Nanobody variants against a DUF6673 domain-containing protein

The starting design is a 126-residue nanobody modelled against a mostly helical surface of a DUF6673 domain-containing protein.

Starting nanobody: QVQLVESGGGLVQPGGSLRLSCVASGFTELAMMTGFMGWFRQAPGKEREGLSRISNGVRELTSYSDSVKGRFTISRDNAKNTVYLQMNSLKPEDTAVYYCARGDGIFLDPAEFDYWGQGTQVTVSS

Target, possibly a single domain of the protein: MIINGVELEDLDIYDVEVAEKYEKVIENINKNQKFEGLKDSVVIRKLCEEIFNVFNELFGEGTDRKVFGDRVNLKICLEAFASLTDQINSQKEELENIVSKYSPNRAQRRAKK

Predicted starting complex, target first:
């Protein structure tokens, strides 16, 4: 995949190691990231640093420097994060479509297990 | 802290329309860019049923159950952290409590969604 003009290895979210990394990333994102009462520059830094950590967790240490260089730019970081999440959600939709084609009721049975 | 709040339910005649809204609050900015928002319903004595979902983020990836495809439309307004369900051609069998939900799973199924609203009643009655 290409993120901010940098080619990264495609993630397969149905590989167990990748899925575990993604679950950890989602847990961290859902934790207390409230920026109430903070200056804009502090919010920008904190959000960008969180996105840097996402890329390093999923692609390996140093990936943030490859993709973003020394820049701490909120627009660049949010666009990169959006591209990443769109690719992941597309994989989920593809698998749902595949399972539905083999058995119209199979996905329902697995989810009810 | 984290909330999903549905609105727009009520009484409507068969063949009528309603638009449901779901406002999300208390999620982090990055959390609102991941996973899916979905609409579900539960009629008395029945299991909760998935109707539609829409991906968060920039791309709008949507899916629908066969029971509502062509009649219901999911949409979102990210500036308002709001998801909508436009329900057209309503039938008595659409009478249920309608729930908004958020999850990161693969399938349009209640087990794949982690956060739930309190629900809004929709009654389709002649």
């Amino acid at each position: 995949m290409i993120i901010n003009g940098v080619e990264l290895e495609d993630l397969d979210i149905y590989d167990v190691e990748v899925a575990e990394k993604y679950e950890k990333v989602i847990e961290n994102i859902n934790k207390n990231q409230k920026f109430e009462g903070l200056k804009d520059s502090v919010v920008i830094r904190k959000l960008c640093e969180e996105i840097f950590n996402v890329f390093n967790e999923l692609f390996g240490e140093g990936t943030d420097r490859k993709v973003f260089g020394d820049r701490v730019n909120l627009k660049i970081c949010l666009e990169a994060f959006a591209s990443l999440t769109d690719q992941i959600n597309s994989q989920k939709e593809e698998l749902e479509n595949i399972v539905s084609k083999y058995s119209p009721n199979r996905a329902q049975r697995r989810a009810k297990k | 802290q984290v909330q999903l709040v549905e609105s727009g339910g009520g009484l409507v005649q068969p063949g009528g329309s309603l638009r449901l809204s779901c406002v999300a609050s208390g999620f982090t900015e990055l959390a609102m860019m991941t996973g899916f928002m979905g609409w579900f319903r539960q009629a008395p004595g029945k299991e909760r049923e998935g109707l539609s979902r829409i991906s968060n983020g920039v791309r709008e990836l949507t899916s629908y159950s066969d029971s509502v495809k062509g009649r219901f439309t999911i949409s979102r307004d990210n500036a308002k952290n709001t998801v909508y369900l436009q329900m057209n051609s309503l039938k008595p069998e659409d009478t249920a409590v309608y729930y908004c939900a958020r999850g990161d799973g693969i399938f349009l199924d209640p087990a794949e969604f982690d956060y739930w609203g309190q629900g809004t009643q929709v009654t389709v009655s002649s």

Every structure and outcome here is computed, and none is measured. Numbering runs sequentially along each chain, not by an antibody scheme.

In CDR1, L30, M33 and T34 cover a largely hydrophobic patch around target I26, I29, I51 and F81, while F36 meets target N89 and K92. CDR2 follows the target helix from D86 to E96, where binder R53 forms a salt bridge. CDR3 touches target I26 and the stretch from K92 to V99. Each variant is made from the current lead, initially this design, and compared with it.

1. T34->M changes a CDR1 threonine that rests against target I26 and F81. Predicted binding is about the same, and T34 stays. Methionine reaches target Y22, I29, F81 and T85, but binder G35 loses its backbone hydrogen bond to target N89. The gains and losses may cancel.

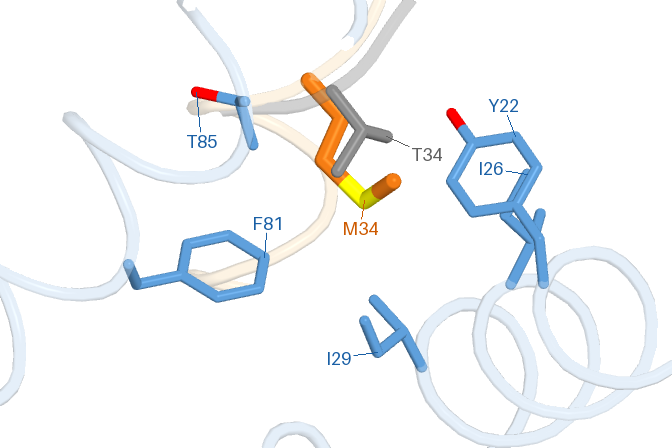
T34->M, with the old side chain gray, the new one orange, and target Y22, I26, I29, F81 and T85 blue. Dashes in these pictures mark polar contacts in a single prediction; the text counts only contacts that most of the models share.

2. S55->F replaces a CDR2 serine lying against target N89. The mutation is predicted to impair binding severely and is dropped. The nanobody can no longer be placed reliably, so its new contacts are unknown. A phenyl ring probably needs more room than this site offers.

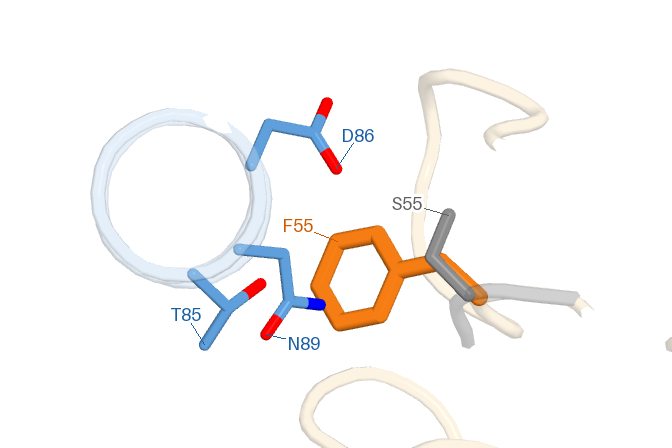
S55->F laid onto the earlier design's pose, with target T85, D86 and N89.

3. D104->Q alters a CDR3 aspartate that touches target I26 and makes a backbone hydrogen bond to target K92. This is predicted to improve binding, and the variant becomes the current lead. Glutamine keeps both contacts. Elsewhere, binder N56 and S63 gain hydrogen bonds, M33 and G35 lose theirs, and L61 shifts from target S90 to E93. A longer, neutral side chain may sit more comfortably beside hydrophobic I26.

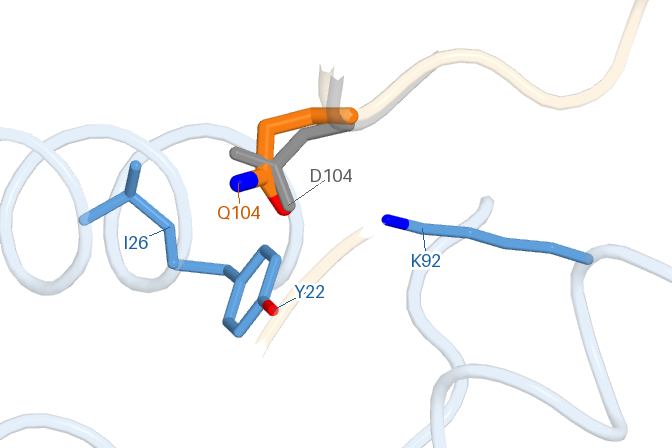
D104->Q beside target Y22, I26 and K92.

4. V58->G removes the side chain of a CDR2 valine that has a backbone hydrogen bond to target D86. Predicted binding improves, so G58 joins Q104 in the current lead. Glycine only grazes D86, and the hydrogen bonds from binder N56 and S63 disappear. The contacts do not explain the gain, though losing a β-branched residue might ease strain in the loop.

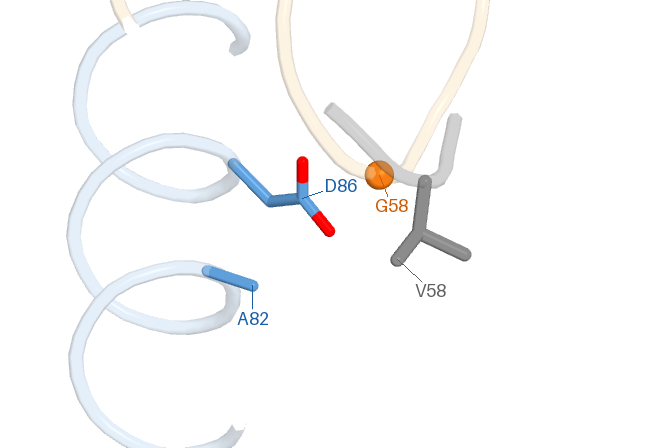
V58->G near target A82 and D86.

5. F36->T exchanges the CDR1 ring that now leans on target K92 for a small polar group. The variant is predicted to impair binding greatly and is set aside. Threonine makes no lasting contact with the target, although binder N56 and I106 gain contacts. It is probably too short to fill the ring's place.

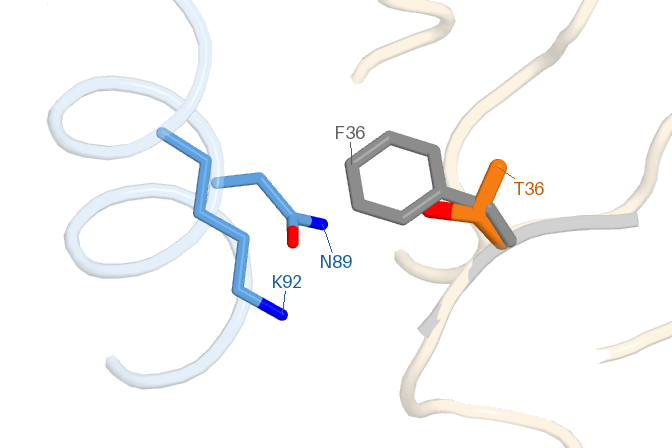
F36->T with target N89 and K92.

6. E29->L and G58->K come together. In CDR1, E29 touches target L47, and in CDR2, G58 grazes target D86. The pair is predicted to improve binding, and both enter the current lead. L29 meets target L78, while K58 lies against target A82 and makes a backbone hydrogen bond to D86. Binder M33 and N56 regain backbone hydrogen bonds, and L30 loses contact with target L47. Hydrophobic contact and a positive charge near acidic residues could each help, but neither mutation can be credited alone.

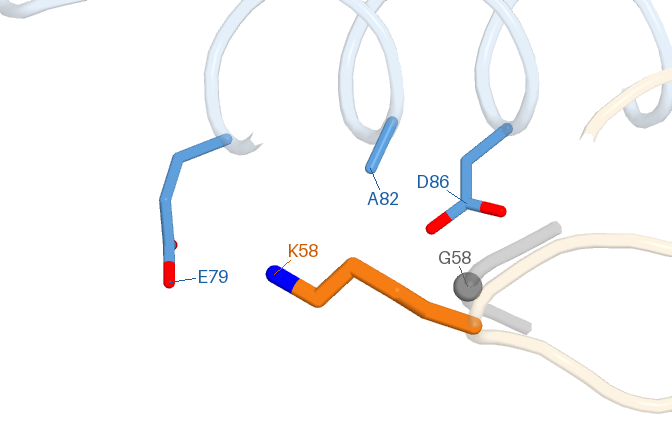
G58->K with target E79, A82 and D86.

7. Q104->N shortens the CDR3 amide that contacts target I26 and K92. The model predicts impaired binding, so Q104 is kept. Asparagine retains both contacts, with some packing shifts at binder S55, L61 and I106, leaving no clear cause. Since aspartate also trails glutamine, reach may matter here.

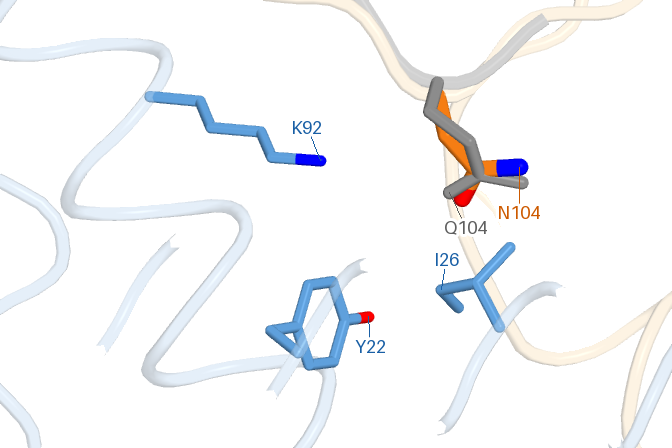
Q104->N beside target Y22, I26 and K92.

8. L61->Y replaces a CDR2 leucine resting on target N89 and E93. With predicted binding essentially unchanged, the current lead stands. Tyrosine also reaches target S90, and binder R53 gains a salt bridge to E93. Losses elsewhere, including the hydrogen bond from binder R59 to S90, may offset these gains.

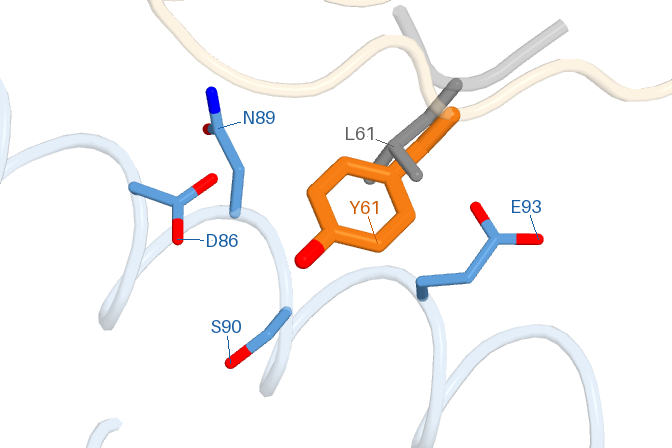
L61->Y with target D86, N89, S90 and E93.

9. K58->R swaps basic residues at the CDR2 position touching target A82 and D86. Little change in binding is predicted, and K58 remains. Arginine adds salt bridges to target E79 and D86 and a hydrogen bond to S83, while binder R59 loses its backbone bond to D86. The new charge pairs may only just repay the cost of shedding water.

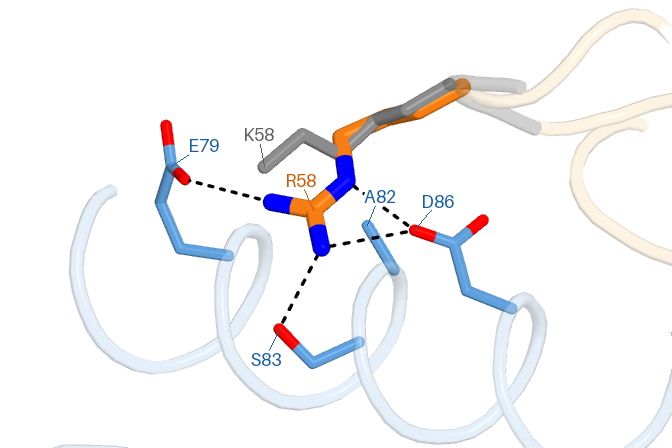
K58->R with target E79, A82, S83 and D86.

10. T34->W and L108->Q change the CDR1 threonine against target I26 and F81 and a CDR3 leucine with no consistent target partner. Together they are predicted to impair binding sharply, and neither is kept. No dependable placement emerges. Tryptophan may overfill a site that tolerates methionine, or glutamine may unsettle CDR3; this variant cannot separate the two.

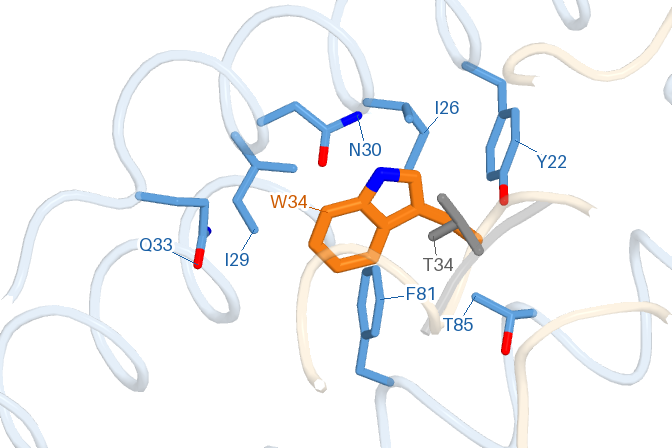
T34->W among target Y22, I26, I29, N30, Q33, F81 and T85.

11. L61->H returns to the CDR2 leucine over target N89 and E93. Histidine is predicted to impair binding, so leucine stays. The ring adds contact with target S90 and a hydrogen bond to E93. Binder S63 bonds to target E96, while binder R59 loses its bond to S90. The tyrosine variant tolerates that same loss, so histidine's lower hydrophobicity is a likelier cause.

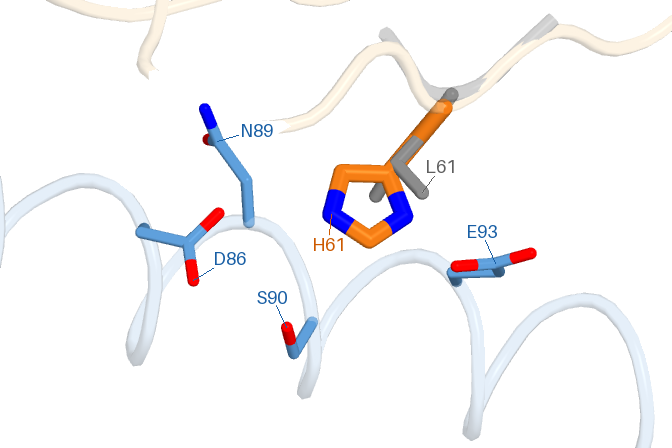
L61->H with target D86, N89, S90 and E93.

12. Y115->H alters a CDR3 tyrosine that just brushes target N30. Predicted binding holds roughly level, and the mutation is not carried forward. Histidine finds no stable partner on the target, and the tyrosine's glancing contact seems to contribute little.

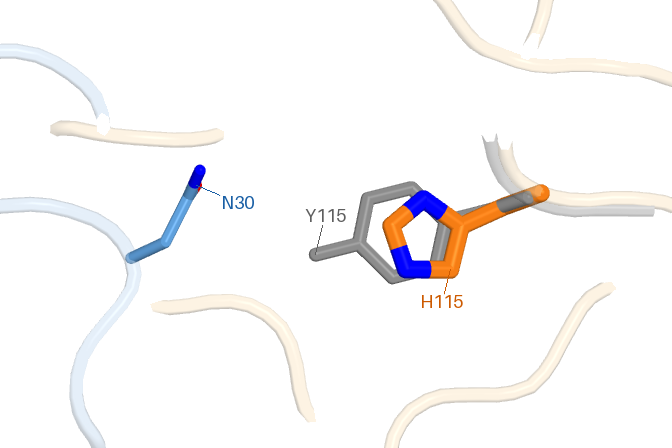
Y115->H near target N30.

13. F36->M puts a flexible chain in place of the CDR1 ring spanning target N89 and K92. The predicted effect is to impair binding, and F36 is retained. Methionine touches N89 but misses K92, while binder S55 gains contact with N89. Taken with the threonine variant, this suggests that the ring's cover over K92 matters.

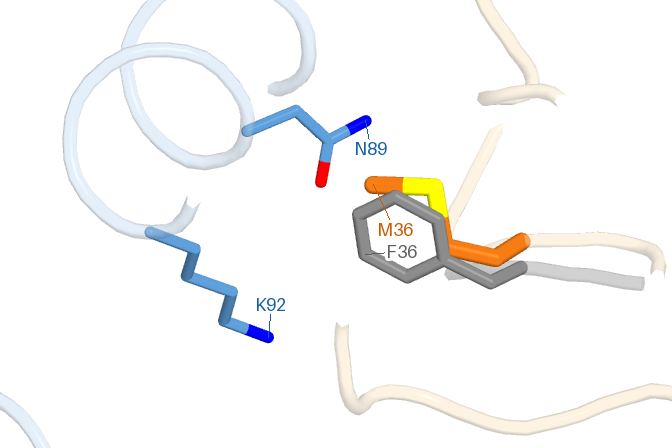
F36->M with target N89 and K92.

14. T62->K adds a charge at a CDR2 position with no persistent target contact. It makes no appreciable difference to predicted binding, leaving the current lead in place. Lysine does not engage the target consistently either, which probably explains the tolerance.

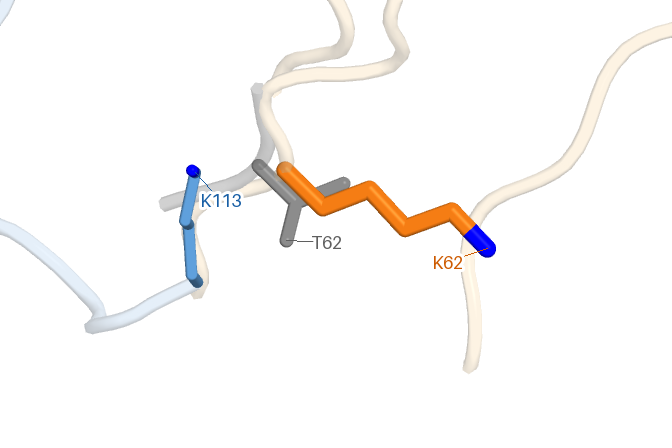
T62->K with target K113.

15. L30->D replaces the CDR1 leucine nestled among target I29, E50, I51 and F81. This mutation is predicted to impair binding heavily and is discarded. The modelled complex is too uncertain to read contacts from. A carboxylate would probably be costly to bury among hydrophobic residues, especially beside acidic E50.

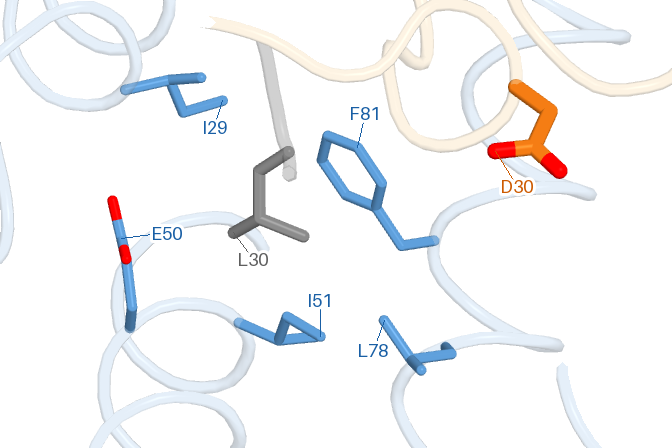
L30->D laid onto the earlier design's pose, with target I29, E50, I51, L78 and F81.

16. Q104->L puts a hydrophobic residue at the CDR3 position contacting target I26 and K92. Leucine is predicted to impair binding, and glutamine stays. Both contacts survive, L104 also touches target E23, and binder L30 regains target L47. More contact thus brings no benefit; the site may prefer glutamine's combination of length and a polar tip.

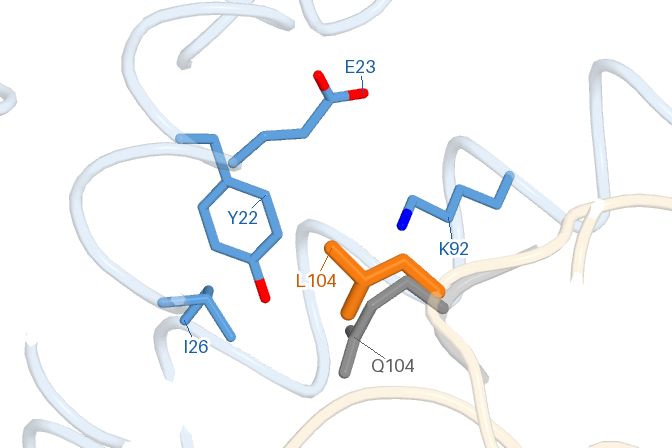
Q104->L beside target Y22, E23, I26 and K92.

17. M33->V changes a CDR1 methionine that lies over target F81 and A82 and makes a backbone hydrogen bond to T85. The model predicts strongly impaired binding, so M33 is kept. Valine holds only F81, although binder S55 gains contact with target N89. The short, branched side chain probably cannot span the patch and may shift the backbone away from T85.

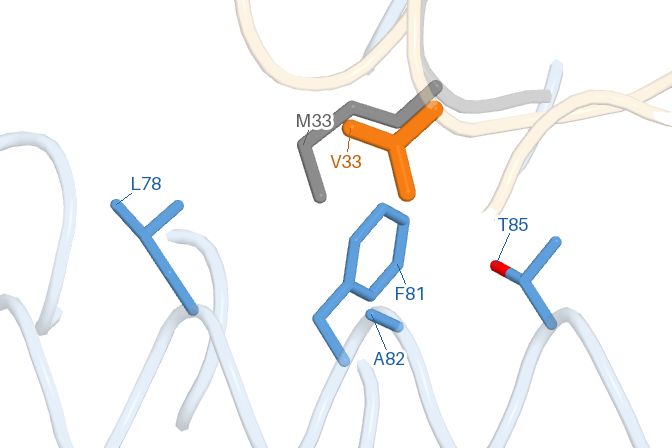
M33->V with target L78, F81, A82 and T85.

The best design overall is variant 6, which differs from the start by E29->L, V58->K (by way of glycine) and D104->Q. It is predicted to bind far better than the start, and its interface is modelled with confidence.

Final nanobody: QVQLVESGGGLVQPGGSLRLSCVASGFTLLAMMTGFMGWFRQAPGKEREGLSRISNGKRELTSYSDSVKGRFTISRDNAKNTVYLQMNSLKPEDTAVYYCARGQGIFLDPAEFDYWGQGTQVTVSS

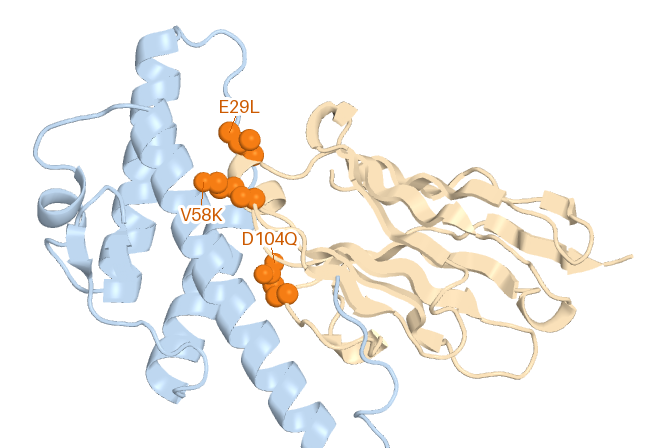
The whole final complex, with the target pale blue, the binder pale orange and the side chains that differ from the start as orange spheres.

Against this target, the predictions favor a hydrophobic CDR1: leucine at binder position 30 among target I29, I51 and F81, methionine at 33 across target F81 and A82, and an aromatic ring at 36 against target N89 and K92. They prefer a long, neutral, polar side chain at 104, a small one at 55, and leucine or tyrosine at 61. Binder L29 and K58 are favored as a pair, with arginine doing about as well at 58. Binder R53 and R59 supply polar contacts along target D86 to E96, and binder I106 and F107 cover target K92 to V99, though no variant tests these four.

The predictions argue against an acid at binder position 30, smaller residues at 33 or 36, a bulky ring at 55, valine at 58, histidine at 61, and W34 combined with Q108. The changes at peripheral positions 62 and 115 matter little, and extra contacts alone do not reliably improve predicted binding.